# Side-chain substitutions in a nanobody against ketosteroid isomerase

The target is ketosteroid isomerase from an unclassified Haladaptatus, possibly a single domain of it: MDSEVVVRAYYDAIDAHDYETFAGLFAPDVVHYRPDRTIEGRDTLVSFMRDDRPNKETSHELSRIAENGGTTVAEGRLLDADGDVLFAFEDDFSLTDGQITEIRTRTR

The starting binder is a nanobody, numbered sequentially along its chain: EVKLVESGGGLVQPGGSLRLSCAASGSITKILAMGWYRQTPGKQRDLVADIYLYGKIKYGDSVKGRFTISRDNTKNTVYLQMNSLKPEDTAVYYCYGYYVGKGYYWGQGTQVTVSS

Computed backbone of the complex, before any changes:
Amino acid sequence: MDSEVVVRAYYDAIDAHDYETFAGLFAPDVVHYRPDRTIEGRDTLVSFMRDDRPNKETSHELSRIAENGGTTVAEGRLLDADGDVLFAFEDDFSLTDGQITEIRTRTR
Amino acid sequence: EVKLVESGGGLVQPGGSLRLSCAASGSITKILAMGWYRQTPGKQRDLVADIYLYGKIKYGDSVKGRFTISRDNTKNTVYLQMNSLKPEDTAVYYCYGYYVGKGYYWGQGTQVTVSS
């Protein structure tokens, strides 16, 4: 499934600090809606994830990836370097031609 | 242009082993996943094994413990070591690669026949 490969790569590239691969997953005009801000544009999103995250020693543990009415939903937990849960999340991904155009993140 | 070339198929007795390889060429973009599907006549392709760019691996239930997938990123090559082969493993084995921004590409397939 095209969307699952891309969505898994999103989390894995972040965790591997592979920002070149990460950048390649997005349409140029991607928008990321986060609880605290909206990030517009691929370059801004990549710069935010590469440079502005205060803790980069985290990992994503996915519990579910599913397609729902034209979006792909990923649920999981963000873990710190010791394996302790920082928070749970749900991300809704919209893709066009195999590229991510929109991400909506909710935390729990 | 992206091209995937399988090799290593053939005829083998039950209990035997084969090693498939698949070399990808013609790409300047990263390959997010590589792997193998197999198909018997009249059936849909079934997952054999996937290996993702960062090393995560998935196996089809019928091959767990008998097959091992590995990947050499410097050669853009994926390997499938097939041990303890059974007649049920007889199929055409197709290599695939999922390329960033481009999607799936498939090889032409290589026949594996397990027969006494």

All structures and binding effects described here are computed predictions, not experimental observations.

Design 1. Y98F removes the hydroxyl from the binder's Tyr98, a CDR3 residue that rests on the target's helical Val5 and Val6. The substitution is predicted to make little difference to binding, and the starting design remains the running best. Phe98 keeps both valine contacts and also reaches the target's Asp2, suggesting that the ring matters more here than its hydroxyl.

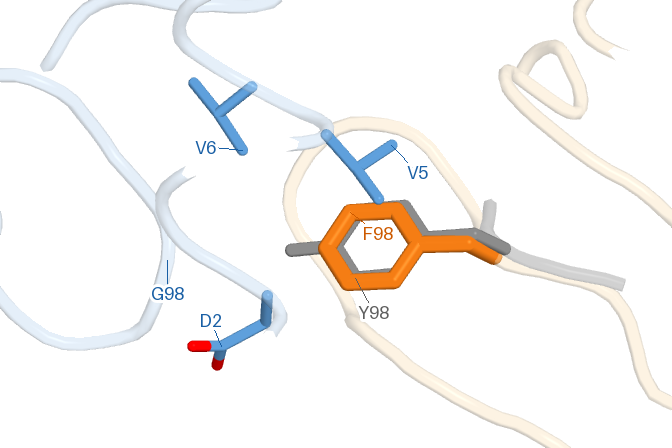
Y98F beside target Asp2, Val5, Val6 and Gly98, with the old side chain gray, the new one orange and target residues blue. Only one of the repeated predictions is pictured each time, with dashes for its possible hydrogen bonds; the description keeps to bonds found in a majority of the models.

Design 2. K56D reverses the charge of Lys56 in CDR2, which lies against the target's Asp12 and forms a salt bridge with it. Predicted engagement is comparable to that of the running best, which is retained. Asp56 places a negative charge near Asp12, and the contacts do not explain why this normally repulsive arrangement is tolerated.

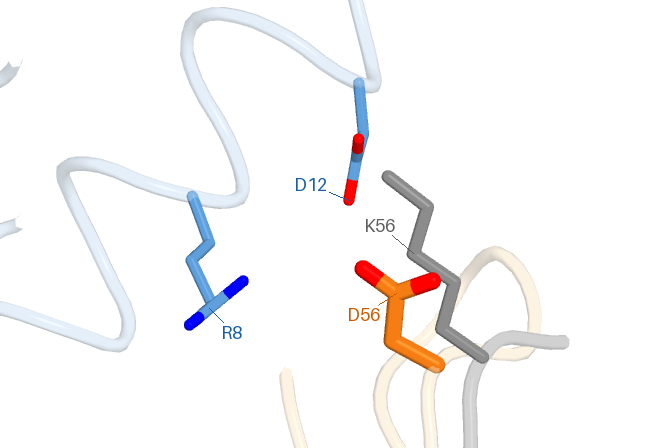
K56D with target Arg8 and Asp12.

Design 3. Y98H puts a smaller, more polar ring in place of the tyrosine covering the target's Val5 and Val6. In this model the binder appears worse at binding, and the substitution is dropped. His98 touches only Val5. The binder's Leu32 loses the target's Val5 and Ala9, although its Tyr104 gains a hydrogen bond to the Asp2 backbone. Histidine probably covers this nonpolar surface less well.

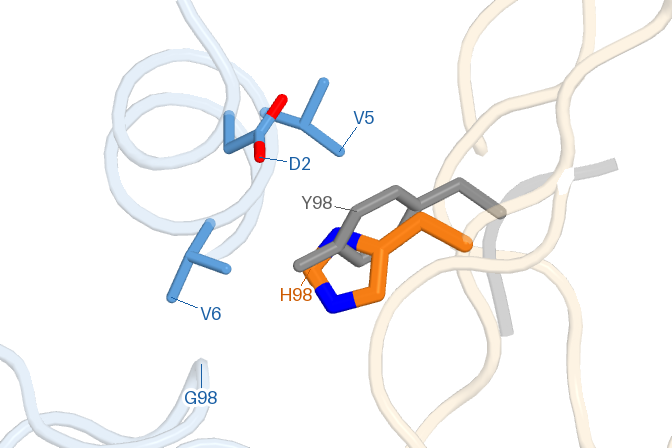
Y98H with target Asp2, Val5, Val6 and Gly98.

Design 4. Y98D replaces the same ring on the target's Val5 and Val6 with a short carboxylate. The prediction is that it hurts binding, so Tyr98 stays. Asp98 retains Val5 but sits near the target's Asp2, while the binder's Leu32 loses the target's Ala9. Reduced packing and repulsion between like charges may both contribute.

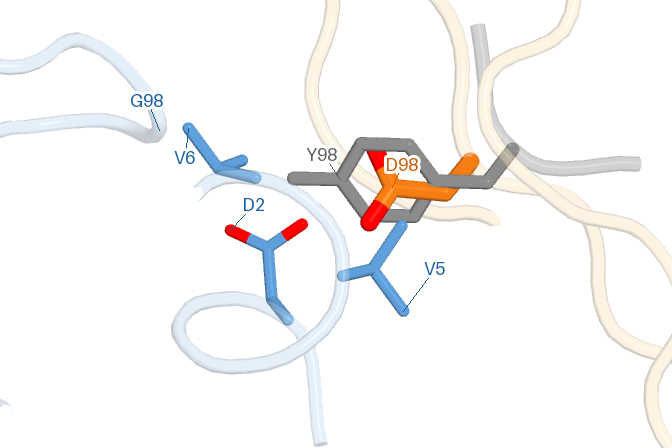
Y98D with target Asp2, Val5, Val6 and Gly98.

Design 5. L32Y enlarges Leu32 in CDR1, which nestles against the target's Val5, Ala9 and Leu25. Modelled engagement falls relative to the running best, and leucine is kept. Tyr32 holds Val5 and Ala9 and hydrogen-bonds to Asp12 and the Ala9 backbone, but gives up Leu25. The binder's Tyr54 also loses the target's Ala13. The new hydrogen bonds apparently cannot compensate for a poorer nonpolar fit.

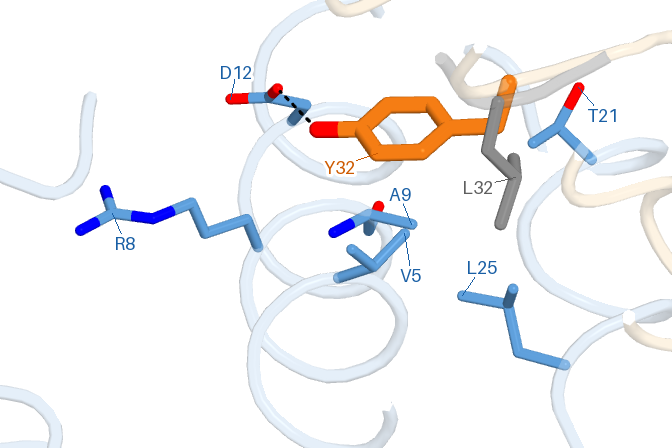
L32Y with target Val5, Arg8, Ala9, Asp12, Thr21 and Leu25.

Design 6. Y98K exchanges the ring on the target's Val5 and Val6 for a flexible, positively charged chain. The model leaves the binder far worse at binding, and the substitution is discarded. No reliable bound arrangement emerges, so no contacts can be assigned. With aspartate also disfavored, this position seems poorly suited to either charge.

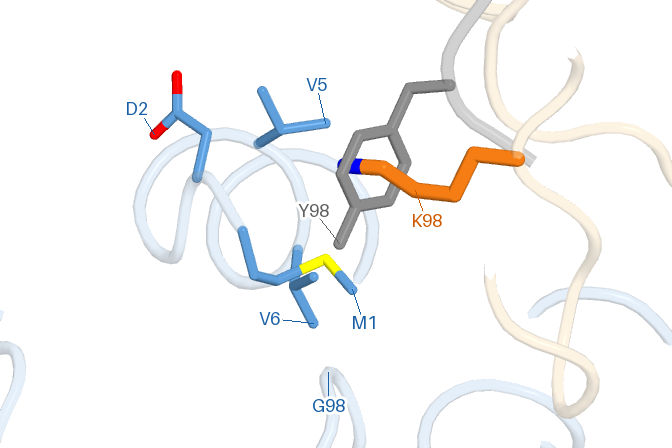
Y98K with target Met1, Asp2, Val5, Val6 and Gly98.

Design 7. K56I replaces the lysine paired with the target's Asp12 by a branched hydrocarbon. It is predicted to matter little for binding, and the running best is unchanged. Ile56 only grazes the target's Arg8 and Asp12. Together with design 2, this suggests that the salt bridge is dispensable in the starting sequence.

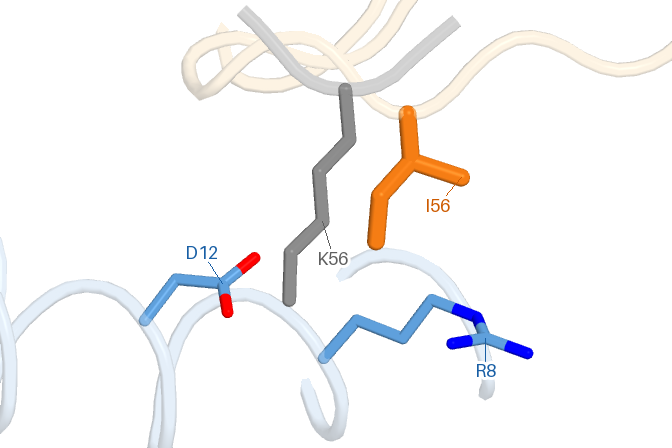
K56I with target Arg8 and Asp12.

Design 8. L53I moves the branch point of Leu53, a CDR2 residue in faint contact with the target's Thr21. Predicted engagement improves, and this design becomes the running best. Ile53 is just as peripheral, and the only new feature is a seemingly unfavorable approach of the binder's Lys58 to the target's Arg8. The contacts do not account for the gain, though branching nearer the backbone might influence the loop's shape.

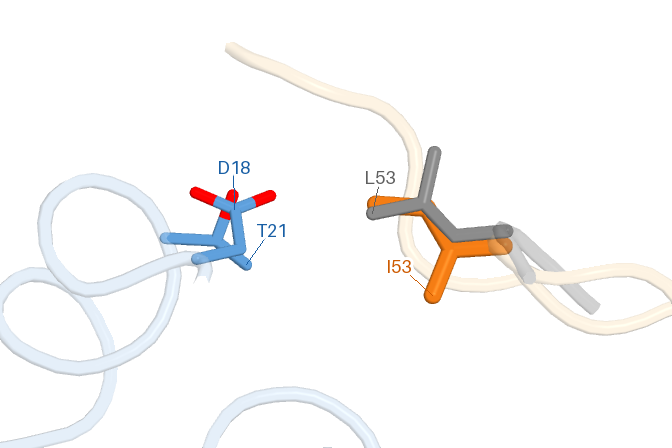
L53I with target Asp18 and Thr21.

Design 9. L32K introduces a charge where the binder's leucine meets the target's Val5, Ala9 and Leu25. In this model binding appears far worse, and Leu32 stays. The complex cannot be placed with confidence. A likely reason is the cost of stripping water from a charged amine to set it among nonpolar side chains.

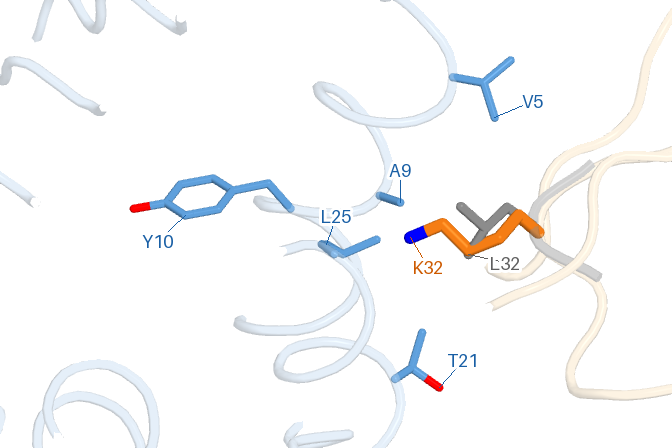
L32K laid onto the earlier design's pose, with target Val5, Ala9, Tyr10, Thr21 and Leu25.

Design 10. K56D again removes the salt bridge to the target's Asp12, this time in the binder carrying Ile53. It is predicted to hurt binding severely and is not kept. Asp56 lies near Asp12 just as in design 2, so the contacts do not explain the different outcomes. Tolerance seen in one sequence need not transfer even to a close relative.

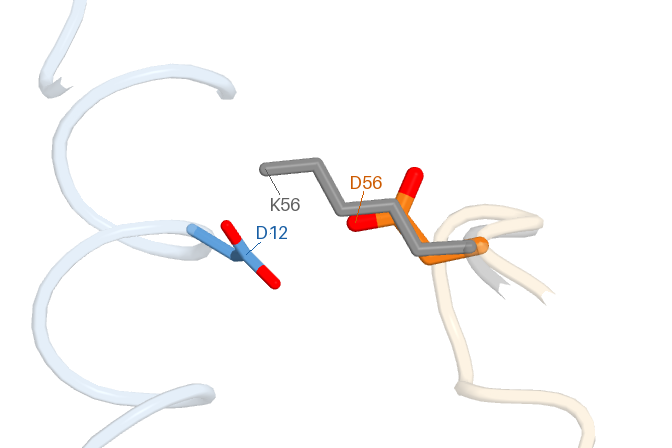
K56D with target Asp12.

Design 11. K102L replaces Lys102, a CDR3 residue with no persistent target contact. Computed engagement is reduced relative to the running best, so lysine remains. Leu102 also finds no stable partner, while the binder's Tyr104 gains a hydrogen bond to the backbone of the target's Asp2. Neither observation explains the decline.

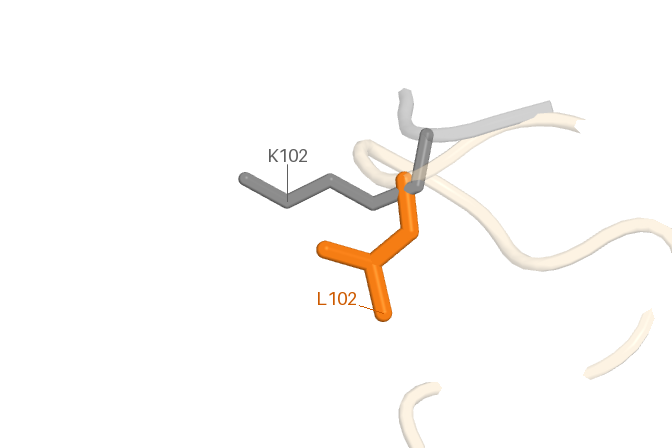
K102L, with no target residue close enough to draw.

Design 12. Y52N puts a small amide in place of Tyr52 in CDR2, which leans on the target's Val5 and Arg8. The model leaves the binder better at binding, and this design becomes the running best. Asn52 touches only Val5, and the binder shifts on the target. Its Leu32 trades Ala9 and Leu25 for Val6, its Ala33 reaches Met1, its Tyr54 gains Val5, and its Lys30 loses a hydrogen bond to Thr21. Removing the bulky ring may allow a better overall seating.

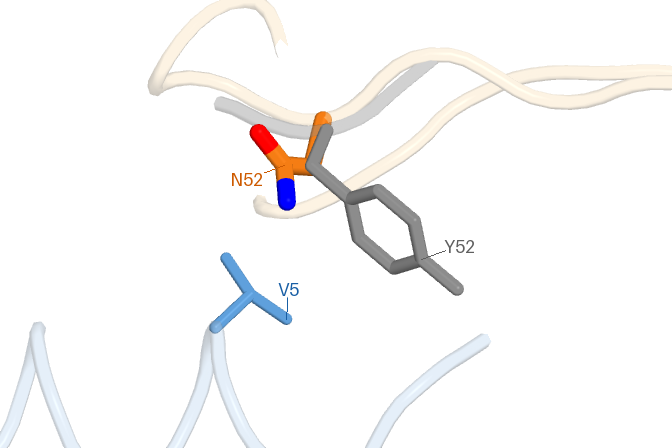
Y52N with target Val5, the old binder laid onto the new pose.

Design 13. Y54I alters Tyr54 in CDR2, which now lies across the target's Val5 and Arg8 and hydrogen-bonds to Asp12 and the Ala9 backbone. The substitution is predicted to hurt binding greatly and is dropped. Ile54 keeps only Val5, and the pose moves. The binder's Lys30 and Lys58 lose salt bridges to the target's Asp18 and Asp2, respectively, and its Ala33 leaves Met1. Tyrosine's combination of ring and hydroxyl probably helps fix the orientation.

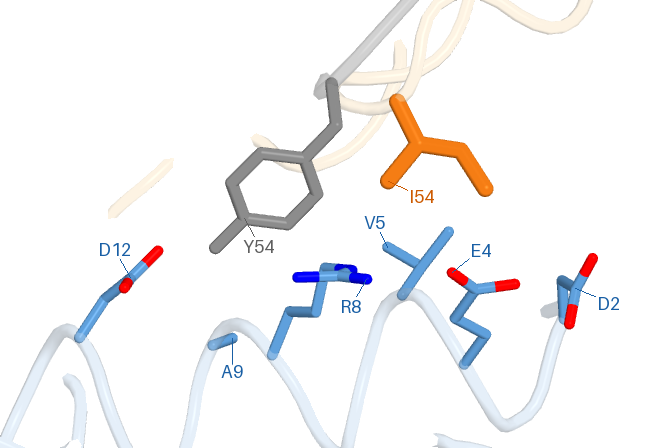
Y54I with target Asp2, Glu4, Val5, Arg8, Ala9 and Asp12.

Design 14. L32P places proline where the binder's leucine now contacts the target's Val5 and Val6. Predicted engagement falls far below that of the running best, which is retained. Pro32 meets the target's Thr21 in a shifted pose. New salt bridges join binder Lys30 to target Glu20 and binder Asp50 to target Arg8, but the binder's Asn52 and Tyr54 leave Val5. Proline likely lacks leucine's reach and may also distort CDR1.

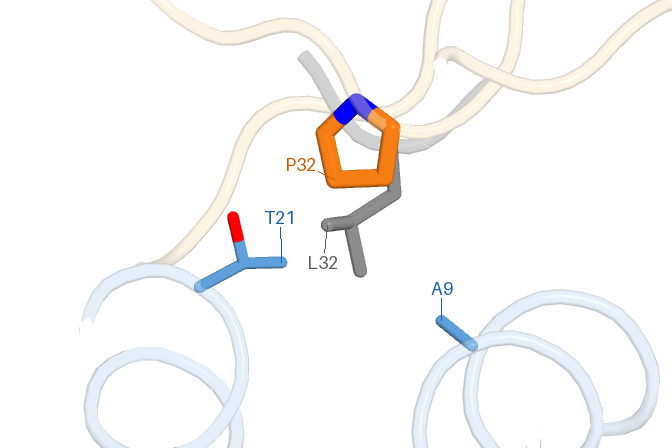
L32P with target Ala9 and Thr21, the old binder laid onto the new pose.

Design 15. L32D swaps the leucine on the target's Val5 and Val6 for an acid of similar branching. In this model the binder appears far worse at binding, and the substitution is discarded. As with lysine, no dependable pose is found. Shape alone seems insufficient when a charge must face a nonpolar surface.

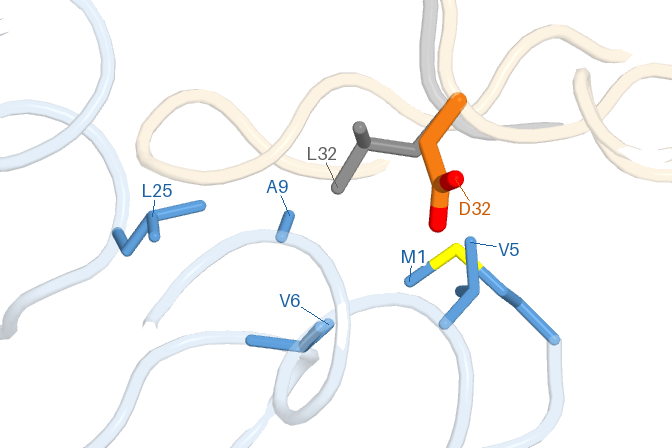
L32D laid onto the earlier design's pose, with target Met1, Val5, Val6, Ala9 and Leu25.

Design 16. Y98L replaces the binder's Tyr98, which in the current pose rests on the target's Met1 and Gly98 and hydrogen-bonds to that glycine's backbone. It is predicted to hurt binding markedly, so tyrosine stays. Leu98 contacts the target's Val5 in a different binding arrangement. Hydrophobicity alone is apparently not enough, and a broad, flat ring may be needed.

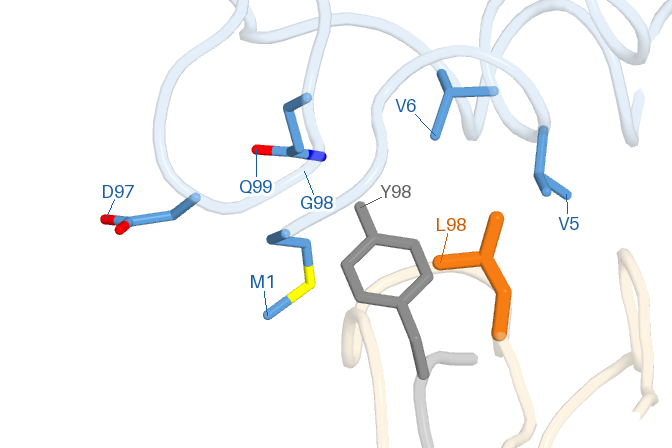
Y98L with target Met1, Val5, Val6, Asp97, Gly98 and Gln99.

Design 17. L32T puts a shorter, hydroxyl-bearing residue in place of the leucine on the target's Val5 and Val6. Modelled engagement is greatly reduced, and the running best stands. The binder docks differently, with Thr32 only brushing the target's Thr21. Even without a charge, a small polar side chain seems unable to do leucine's job.

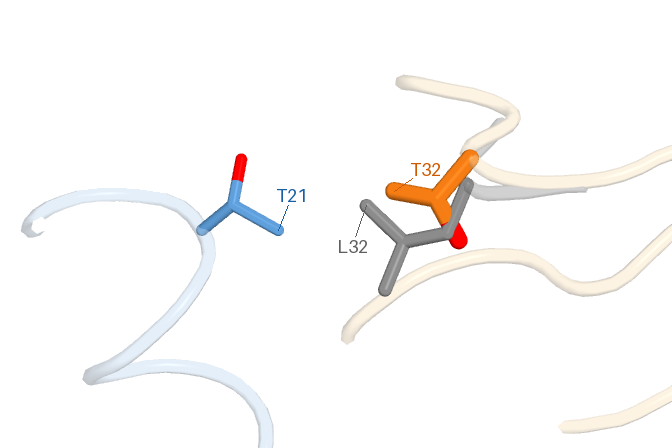
L32T with target Thr21, the old binder laid onto the new pose.

Design 18. Y98W enlarges the binder's ring that lies on the target's Met1 and Gly98 and bonds to the Gly98 backbone. The model leaves the binder better at binding, making this the running best. Trp98 keeps both packing partners, adds Gln99 and hydrogen-bonds instead to the Asp97 backbone. The binder's Leu32 regains Ala9 and its Tyr104 bonds to the Met1 backbone, though its Val100 loses Leu25. The indole probably covers more surface while still supplying a hydrogen-bond donor.

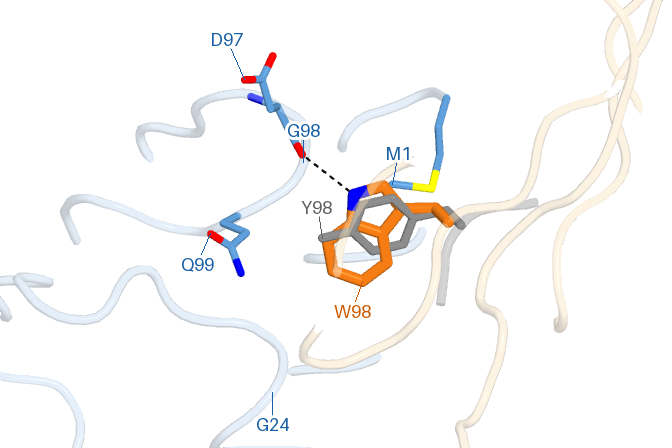
Y98W with target Met1, Gly24, Asp97, Gly98 and Gln99.

Design 19. D50Q lengthens and neutralizes Asp50 in CDR2, which lies at the edge of contact with the target's Met1. The substitution is predicted to hurt binding substantially and is not kept. Gln50 only skims the target's Met1 and Asp2, and the binder's Tyr96 loses Met1. Disturbed packing around that methionine may contribute, but hardly explains so large an effect.

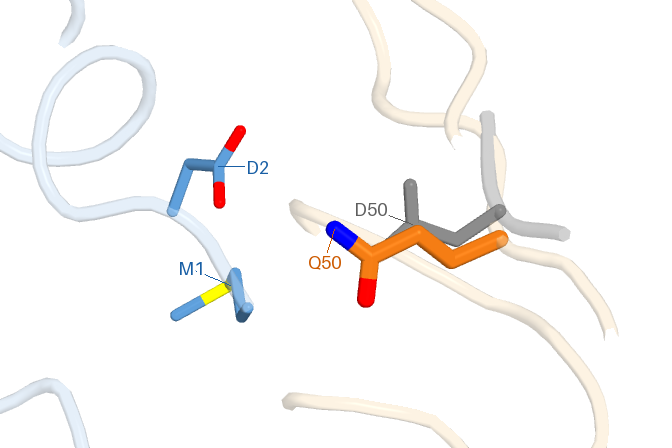
D50Q with target Met1 and Asp2.

The best design overall is design 18, which carries Y52N, L53I and Y98W and is predicted to bind far better than the starting nanobody.

Its sequence is: EVKLVESGGGLVQPGGSLRLSCAASGSITKILAMGWYRQTPGKQRDLVADINIYGKIKYGDSVKGRFTISRDNTKNTVYLQMNSLKPEDTAVYYCYGWYVGKGYYWGQGTQVTVSS

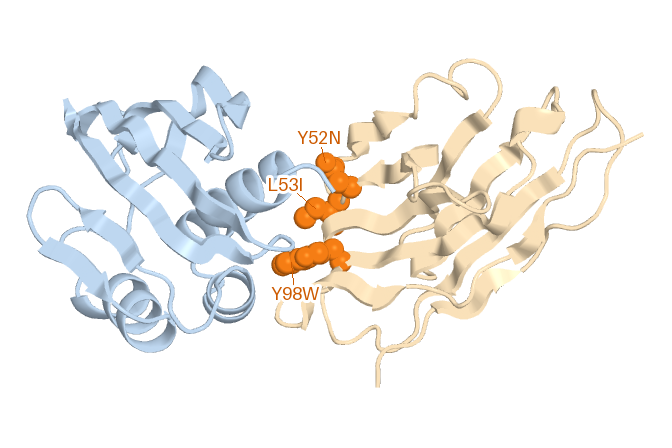
The final complex, with the target pale blue, the binder pale orange and side chains that differ from the start as orange spheres.

The predictions favor a binder that covers the target's N-terminal Met1 and the helix face bearing Val5, Val6 and Ala9. Binder position 32 suits leucine, which outperforms the larger, smaller and charged residues tried. Position 98 suits a large aromatic, best of all tryptophan, which spans the target's Met1 and residues 97 to 99. Position 54 suits tyrosine, which both packs against the helix and hydrogen-bonds to it. Nearby, the small asparagine is preferred at 52 and isoleucine at 53.

Around this core, the binder's Lys30, Lys56 and Lys58 pair with the target's Asp18, Glu4 and Asp2, respectively, although only position 56 is tested directly, and only before the pose shifts. The predictions argue against charge at 32 or 98, a lost ring at 54 or 98, and, depending on the surrounding sequence, an acid at 56. They also favor keeping Asp50 and Lys102 over the replacements tried, even though neither makes appreciable contact with the target.